User: The target is a sugar O-acetyltransferase from Dialister.

Target sequence: MDVFEEIWKTGTYDMESPAAGAVRQELGRSAQLCWEINGTDPLYHGEINDLIRELLPEFPEGSVMVPPFHIDMGRFMYVGKKCYINYGLSVMSLGGVIIKDNVMIGPNVTILTVNHDPKKLTIIHPSPVIIQSNAWIGANVSILPGVTIGEGAVIGTGSIVTRDVPAHAIAVGNPAKVVKYVG

Starting minibinder: MEEYEFELSEEDLEDIVPQYMKVFEDEDNVEFEIDGLILYVTVYPIEDDEDNPEKKILTDMLLEFLAFLALNR

Predicted starting complex, target first:
Amino acid sequence: MDVFEEIWKTGTYDMESPAAGAVRQELGRSAQLCWEINGTDPLYHGEINDLIRELLPEFPEGSVMVPPFHIDMGRFMYVGKKCYINYGLSVMSLGGVIIKDNVMIGPNVTILTVNHDPKKLTIIHPSPVIIQSNAWIGANVSILPGVTIGEGAVIGTGSIVTRDVPAHAIAVGNPAKVVKYVG
Amino acid sequence: MEEYEFELSEEDLEDIVPQYMKVFEDEDNVEFEIDGLILYVTVYPIEDDEDNPEKKILTDMLLEFLAFLALNR
């Protein structure tokens, strides 16, 4: 069984366990690819997109992710079709990040899928972030582990999203609260 | 009031802009008009002492995004 499948099944990653080798290998791979991408002349769009396709599984034609960005485990981040992700993205993706189709993400967004256990810091609890189709994420939004952003939801610039946001909801603030629904 | 013009692709006007216009469907501070490939956006003042901060946030998000679409066509 794949080490990462076991981590996700149990909801626990112990940094002192045998699984740590595979985790460090993926961290290293992703760090090197992000370094290469972020150091590439931004006018070389084709080279940047090829490197993104090495970093992320099945990154589709027609989706855009603008450097610089930092994704610590690119293997576990999935981006759907017709997405636009502005510069400055920061992701900790051990828990999985799934971005569906037609998602727009403003600059300097942070997505976290892990927490350290407060009683033993070498224990990490992954929990996925899912951003459903047609969501619109404003600049400087932080999305915490285990959050689902519902279809067509809008997250206002500067928000800290600590809980799921319903479909078609507009949420703002720290912590983000639903203020209205689209339509 | 402020008036903005964004020259957009036919694809953006058909596939992207409508979903953002829907976000502002019930808002009274933003109006849209499309003529050919030009999206006209009128933004009306928001009263400070009665403002809901989400109106300003959403309006700024819209203008920033439309500017991006117009420049990156």

Reply: All structures and binding effects discussed here are computed, and none is measured.

User: The first trial changes the binder's first helix with Ile16Met and Lys22Leu, at residues touching the target's Met104 and Val182, respectively. What happens?

Reply: Predicted binding is unchanged, so the starting design remains the reference. Met16 adds the target's Asn102 to its contacts, while Leu22 only grazes Val182 and Gly183. Small gains and losses may cancel.

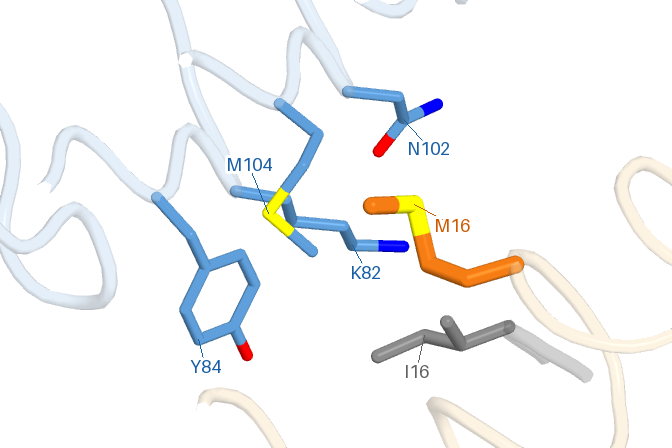
Ile16Met near the target's Lys82, Tyr84, Asn102 and Met104, with the old side chain gray, the new one orange and target residues blue. In every panel, a dashed line is a polar contact in that particular model; the text counts only contacts that most of the models share.

User: What about Phe65Tyr and Phe68Val in the second helix, where the rings rest on the target's Met104 and Tyr84?

Reply: The predicted effect is neutral, and the reference stays. Both replacements keep those partners, which may explain the tolerance.

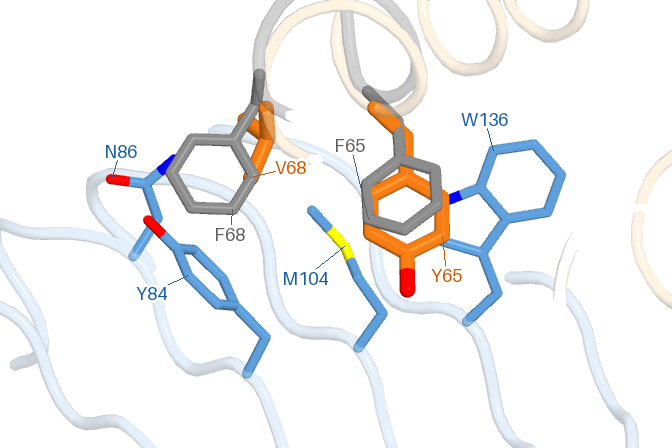
Phe65Tyr and Phe68Val near the target's Tyr84, Asn86, Met104 and Trp136.

User: The binder's Leu58 touches the target's Ile170, and Leu62 touches Trp136. How do Leu58His and Leu62Thr fare?

Reply: Predicted binding is greatly reduced, with no reliable placement of the binder. More polar side chains probably suit this hydrophobic patch poorly.

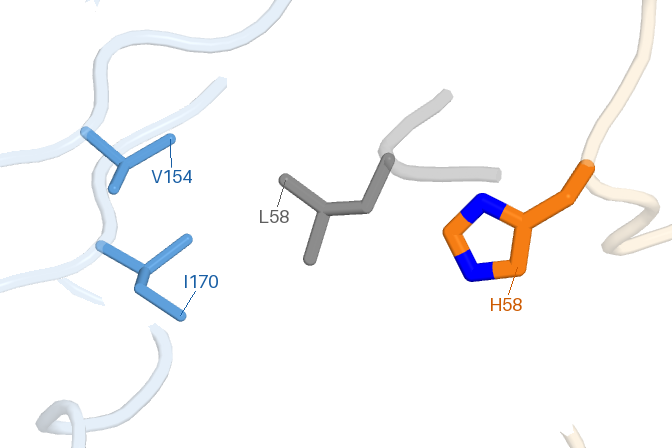
Leu58His, overlaid on the reference pose, near the target's Val154 and Ile170.

User: Next are Glu27Trp, at a loop residue salt-bridged to the target's Lys180, and Ile57Thr, at one lying against its Gly156 and Thr157.

Reply: The modelled interaction gets much weaker, and the pose is uncertain. Tryptophan cannot form the salt bridge and threonine offers less nonpolar surface; either could be responsible.

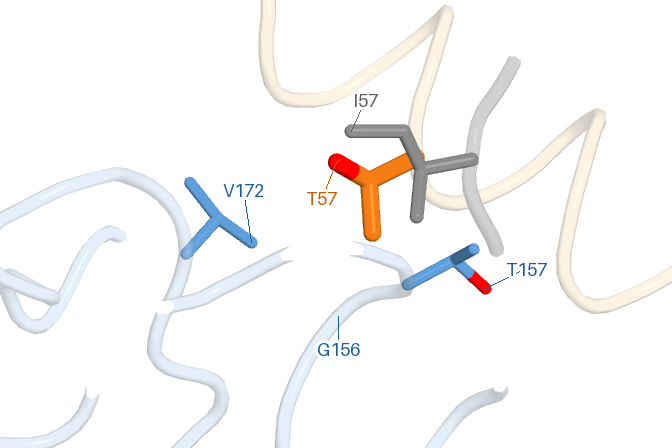
Ile57Thr near the target's Gly156, Thr157 and Val172.

User: And Leu58Val with Leu62Lys, again opposite the target's Ile170 and Trp136?

Reply: This pair is predicted to destabilize the complex severely, leaving no dependable pose. Valine is hydrophobic but shorter, and lysine brings a charge, so reach, polarity or both may matter.

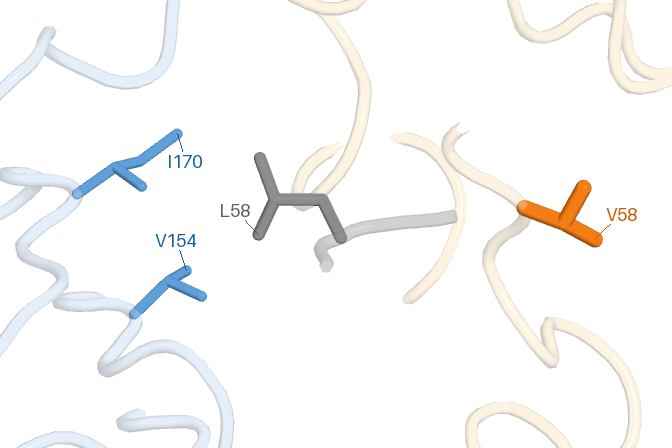
Leu58Val, overlaid on the reference pose, near the target's Val154 and Ile170.

User: The binder's Met61 contacts the target's Trp136, Gly138, Ile155 and Gly156. What of Met61Leu, with Leu62Thr beside Trp136?

Reply: Predicted binding is far weaker, and the binder's position is unresolved. Branched leucine may fit against the glycines less well than flexible methionine, though Thr62 could also explain it.

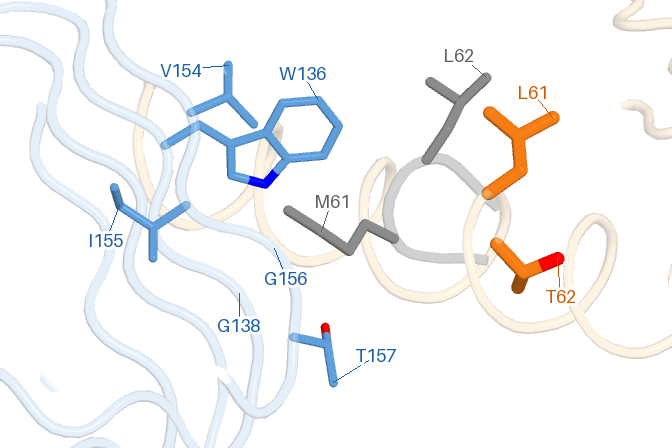
Met61Leu and Leu62Thr, overlaid on the reference pose, near the target's Trp136, Gly138, Ile155 and Gly156.

User: The binder's Phe24 also touches the target's Trp136. What do Phe24His and Met61Gly do?

Reply: The predicted effect is strongly negative, without a trustworthy pose. Both changes presumably strip hydrophobic cover from the tryptophan, and glycine may also loosen the helix.

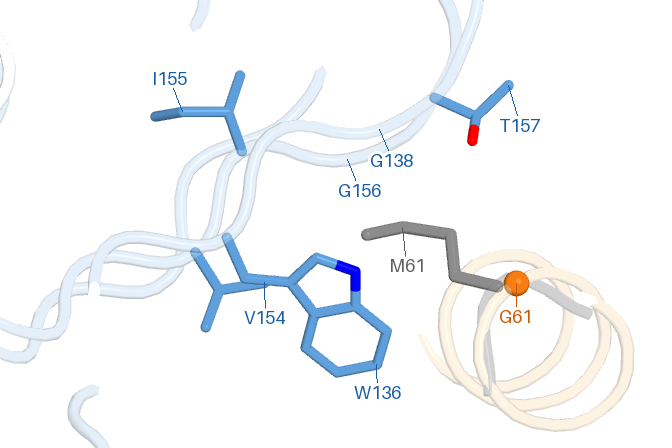
Met61Gly, overlaid on the reference pose, near the target's Trp136, Gly138, Ile155 and Gly156.

User: Now take Glu11Asp and Leu69Met, one in each helix. Neither original residue touches the target consistently.

Reply: Predicted binding is improved, and this becomes the reference. Met69 reaches the target's Tyr84 and Met104, while Asp11 has no lasting contact. The binder's Asp12 now meets Tyr84, and its Gln19 hydrogen-bonds to the target's Asn134. Methionine's extra reach is a plausible cause, though it is not tested alone.

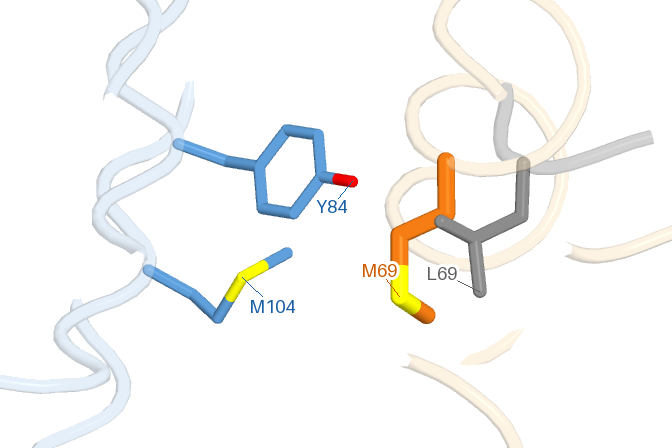
Leu69Met near the target's Tyr84 and Met104.

User: What about Glu25Asp, in the loop grazing the target's Gly183, and Glu54Lys, in the second helix against its Val179?

Reply: Predicted binding is about the same, so neither is kept. Asp25 loses its slight contact, and the binder's Asp26 gains a salt bridge to the target's Lys180. Lys54 still touches Val179, suggesting that this contact depends little on charge.

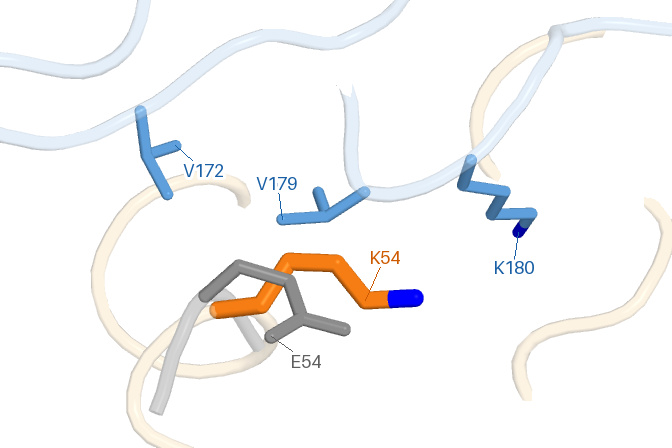
Glu54Lys near the target's Val172, Val179 and Lys180.

User: In this reference, Met61 touches the target's Trp136, Gly138 and Gly156, and Asn72 touches its Tyr84. How do Met61Tyr and Asn72Thr fare?

Reply: The modelled interaction gets far weaker, with no credible pose. A rigid ring may not fit methionine's space, although Thr72 could contribute.

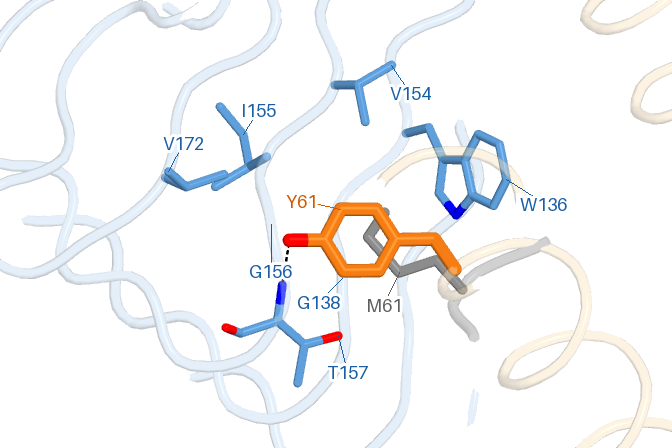
Met61Tyr near the target's Trp136, Gly138 and Gly156.

User: And Phe24Ala with Ile57Met, facing the target's Trp136 and its Gly156 and Thr157, respectively?

Reply: Predicted binding is sharply reduced, and no placement is convincing. Alanine probably leaves a gap beside the tryptophan, and methionine may not reproduce isoleucine's shape.

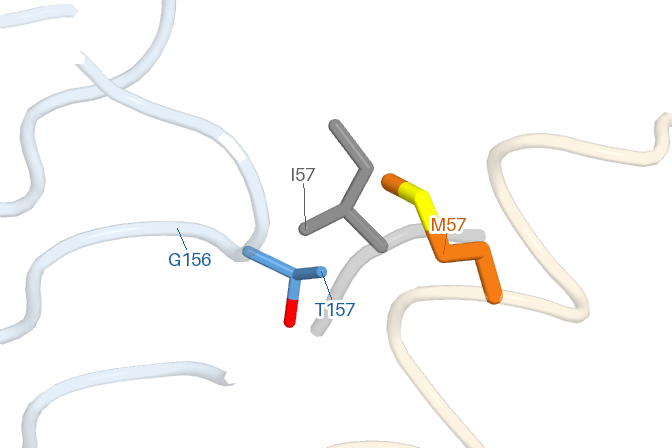
Ile57Met, overlaid on the reference pose, near the target's Gly156 and Thr157.

User: Next come Gln19Leu and Leu58Glu. The glutamine hydrogen-bonds to the target's Asn134, and the leucine rests on its Ile170.

Reply: The predicted effect is very negative, and the pose is undetermined. Burying a charge against isoleucine is likely costly, but the hydrogen bond is removed too.

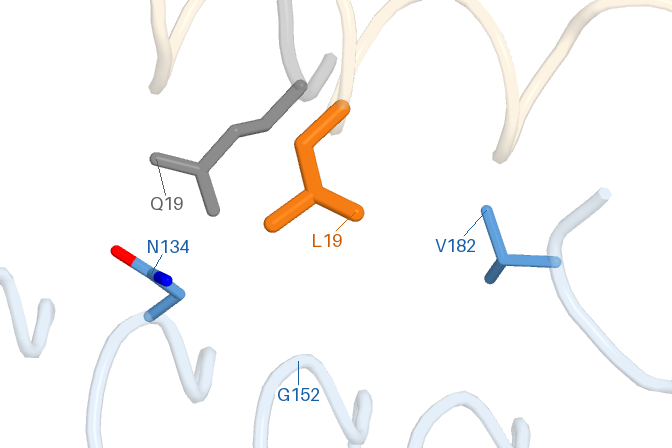
Gln19Leu near the target's Asn134, Gly152 and Val182.

User: What about Glu27Asp, at the salt bridge to the target's Lys180, with Met61Thr, against its Trp136, Gly138 and Gly156?

Reply: They are predicted to destabilize the complex greatly, with no reliable pose. Aspartate keeps the charge, but both side chains are shorter and may fall short of their partners.

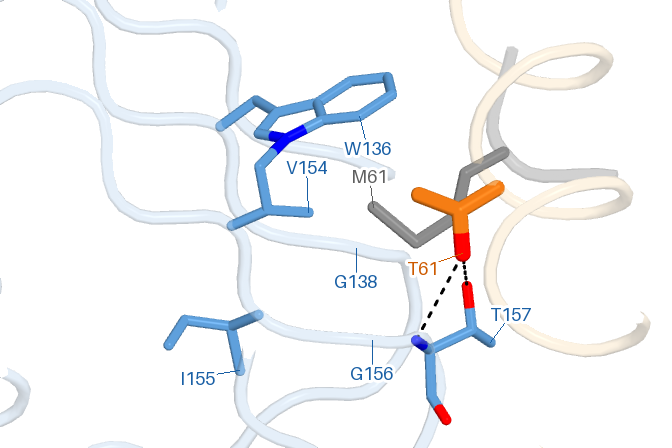
Met61Thr near the target's Trp136, Gly138 and Gly156.

User: The binder's Ile16 now touches the target's Tyr84, and Glu54 its Val179. What do Ile16Lys and Glu54Val do?

Reply: Predicted binding is stronger, and both enter the reference. Lys16 lies along the target's Tyr84, Asn102 and Met104, hydrogen-bonding to Asn102 and the backbone of Lys82. Val54 retains Val179. Lysine's carbon chain and polar tip seem suited to this mixed surface, though valine's nonpolar contact may also help.

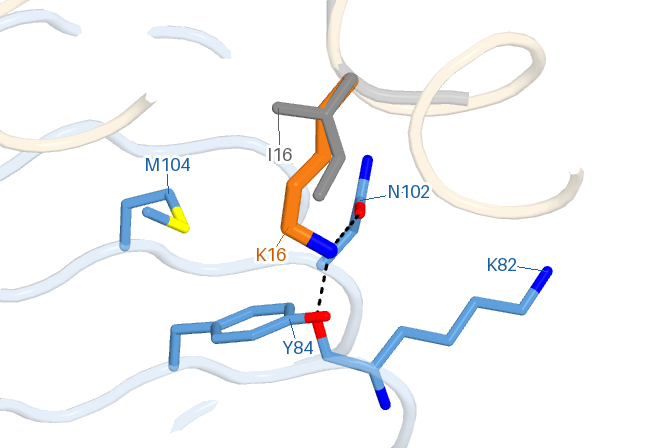
Ile16Lys near the target's Lys82, Tyr84, Asn102 and Met104.

User: How about Val54Lys, against the target's Val179, and Phe68Leu, whose original ring now covers its Val64, Val66, Tyr84, Ile85 and Asn86?

Reply: Predicted binding is much weaker, and the pose is unsettled. Leucine may cover this patch poorly. Earlier designs tolerate Lys54 and even Val68, so any such cost seems to depend on the ring's broader contacts here.

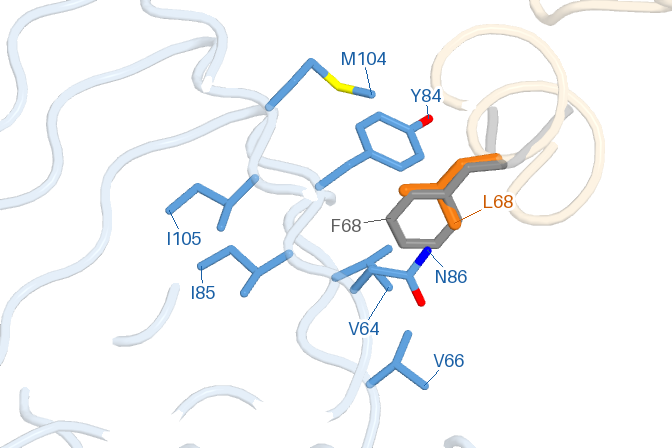
Phe68Leu, overlaid on the reference pose, near the target's Val64, Val66, Tyr84, Ile85 and Asn86.

User: Consider Val23Leu and Phe65Tyr. The valine touches the target's Trp136 and Val182, and the phenylalanine its Met104, Gly106 and Trp136.

Reply: Predicted binding is greatly reduced. Yet Leu23 adds the target's Ile170, and Tyr65 adds Ile105 and hydrogen bonds to the backbone of Gly106 and Ile137. Elsewhere, the binder's Asp15, Gln19 and Asn72 lose contacts. Extra bulk may shift the helices, but Tyr65 is tolerated earlier, and the contacts don't fully explain the drop.

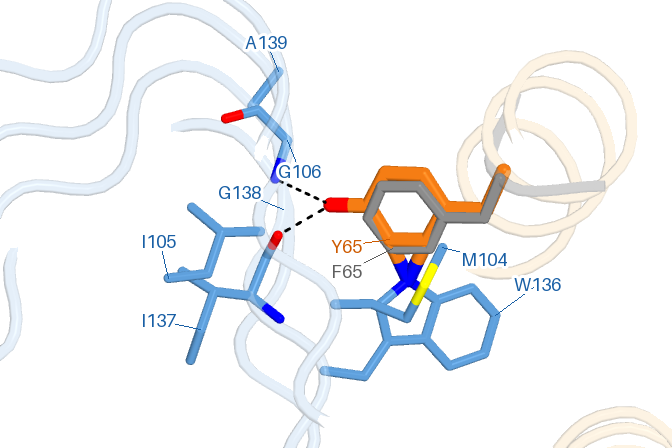
Phe65Tyr near the target's Met104, Ile105, Gly106, Trp136 and Ile137.

User: And Gln19Leu with Tyr20Phe? The glutamine hydrogen-bonds to the target's Asn134, and the tyrosine touches its Trp136.

Reply: The modelled interaction gets stronger, making this the reference. Leu19 touches Asn134 without the hydrogen bond, and Phe20 contacts both Met104 and Trp136. Better hydrophobic packing may explain the gain. It also points to Glu58 as the problem in the earlier trial with Leu19.

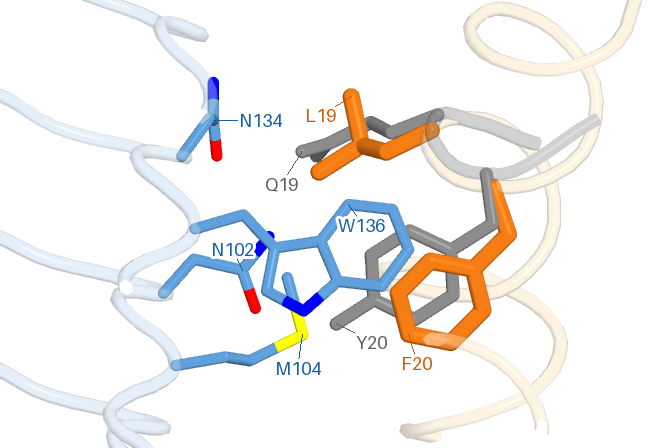
Gln19Leu and Tyr20Phe near the target's Asn102, Met104, Asn134 and Trp136.

User: Which design is best overall?

Reply: That latest reference, carrying Glu11Asp, Ile16Lys, Gln19Leu, Tyr20Phe, Glu54Val and Leu69Met. Its predicted binding is far stronger than the starting design's, and its interface is modelled with confidence.

Final sequence: MEEYEFELSEDDLEDKVPLFMKVFEDEDNVEFEIDGLILYVTVYPIEDDEDNPVKKILTDMLLEFLAFMALNR

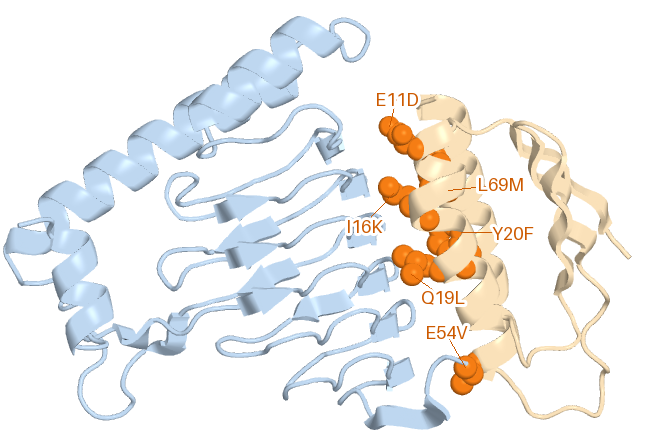
The final complex, with the target pale blue, the binder pale orange and side chains that differ from the start as orange spheres.

User: What does this target want from a binder?

Reply: The predictions favor a closely fitted hydrophobic core. The binder's Phe20, Val23, Phe24, Met61, Leu62 and Phe65 surround the target's Trp136, while Ile57 meets Gly156 and Leu58 meets Ile170. Slender, flexible methionine looks preferred at 61, since every variant replacing it has much weaker predicted binding. An aromatic ring at 68 and methionine at 69 extend the packing around the target's Tyr84.

At the edges, the predictions favor lysine at 16 for the target's Asn102 and Lys82 backbone, glutamate at 27 for its Lys180, and nonpolar residues at 19 and 54. They argue against polar, charged or shortened side chains in the core, especially at 24, 58, 61 and 62, and against extra bulk there, even when it adds contacts. Because the changes come in pairs, each single-position preference remains an inference.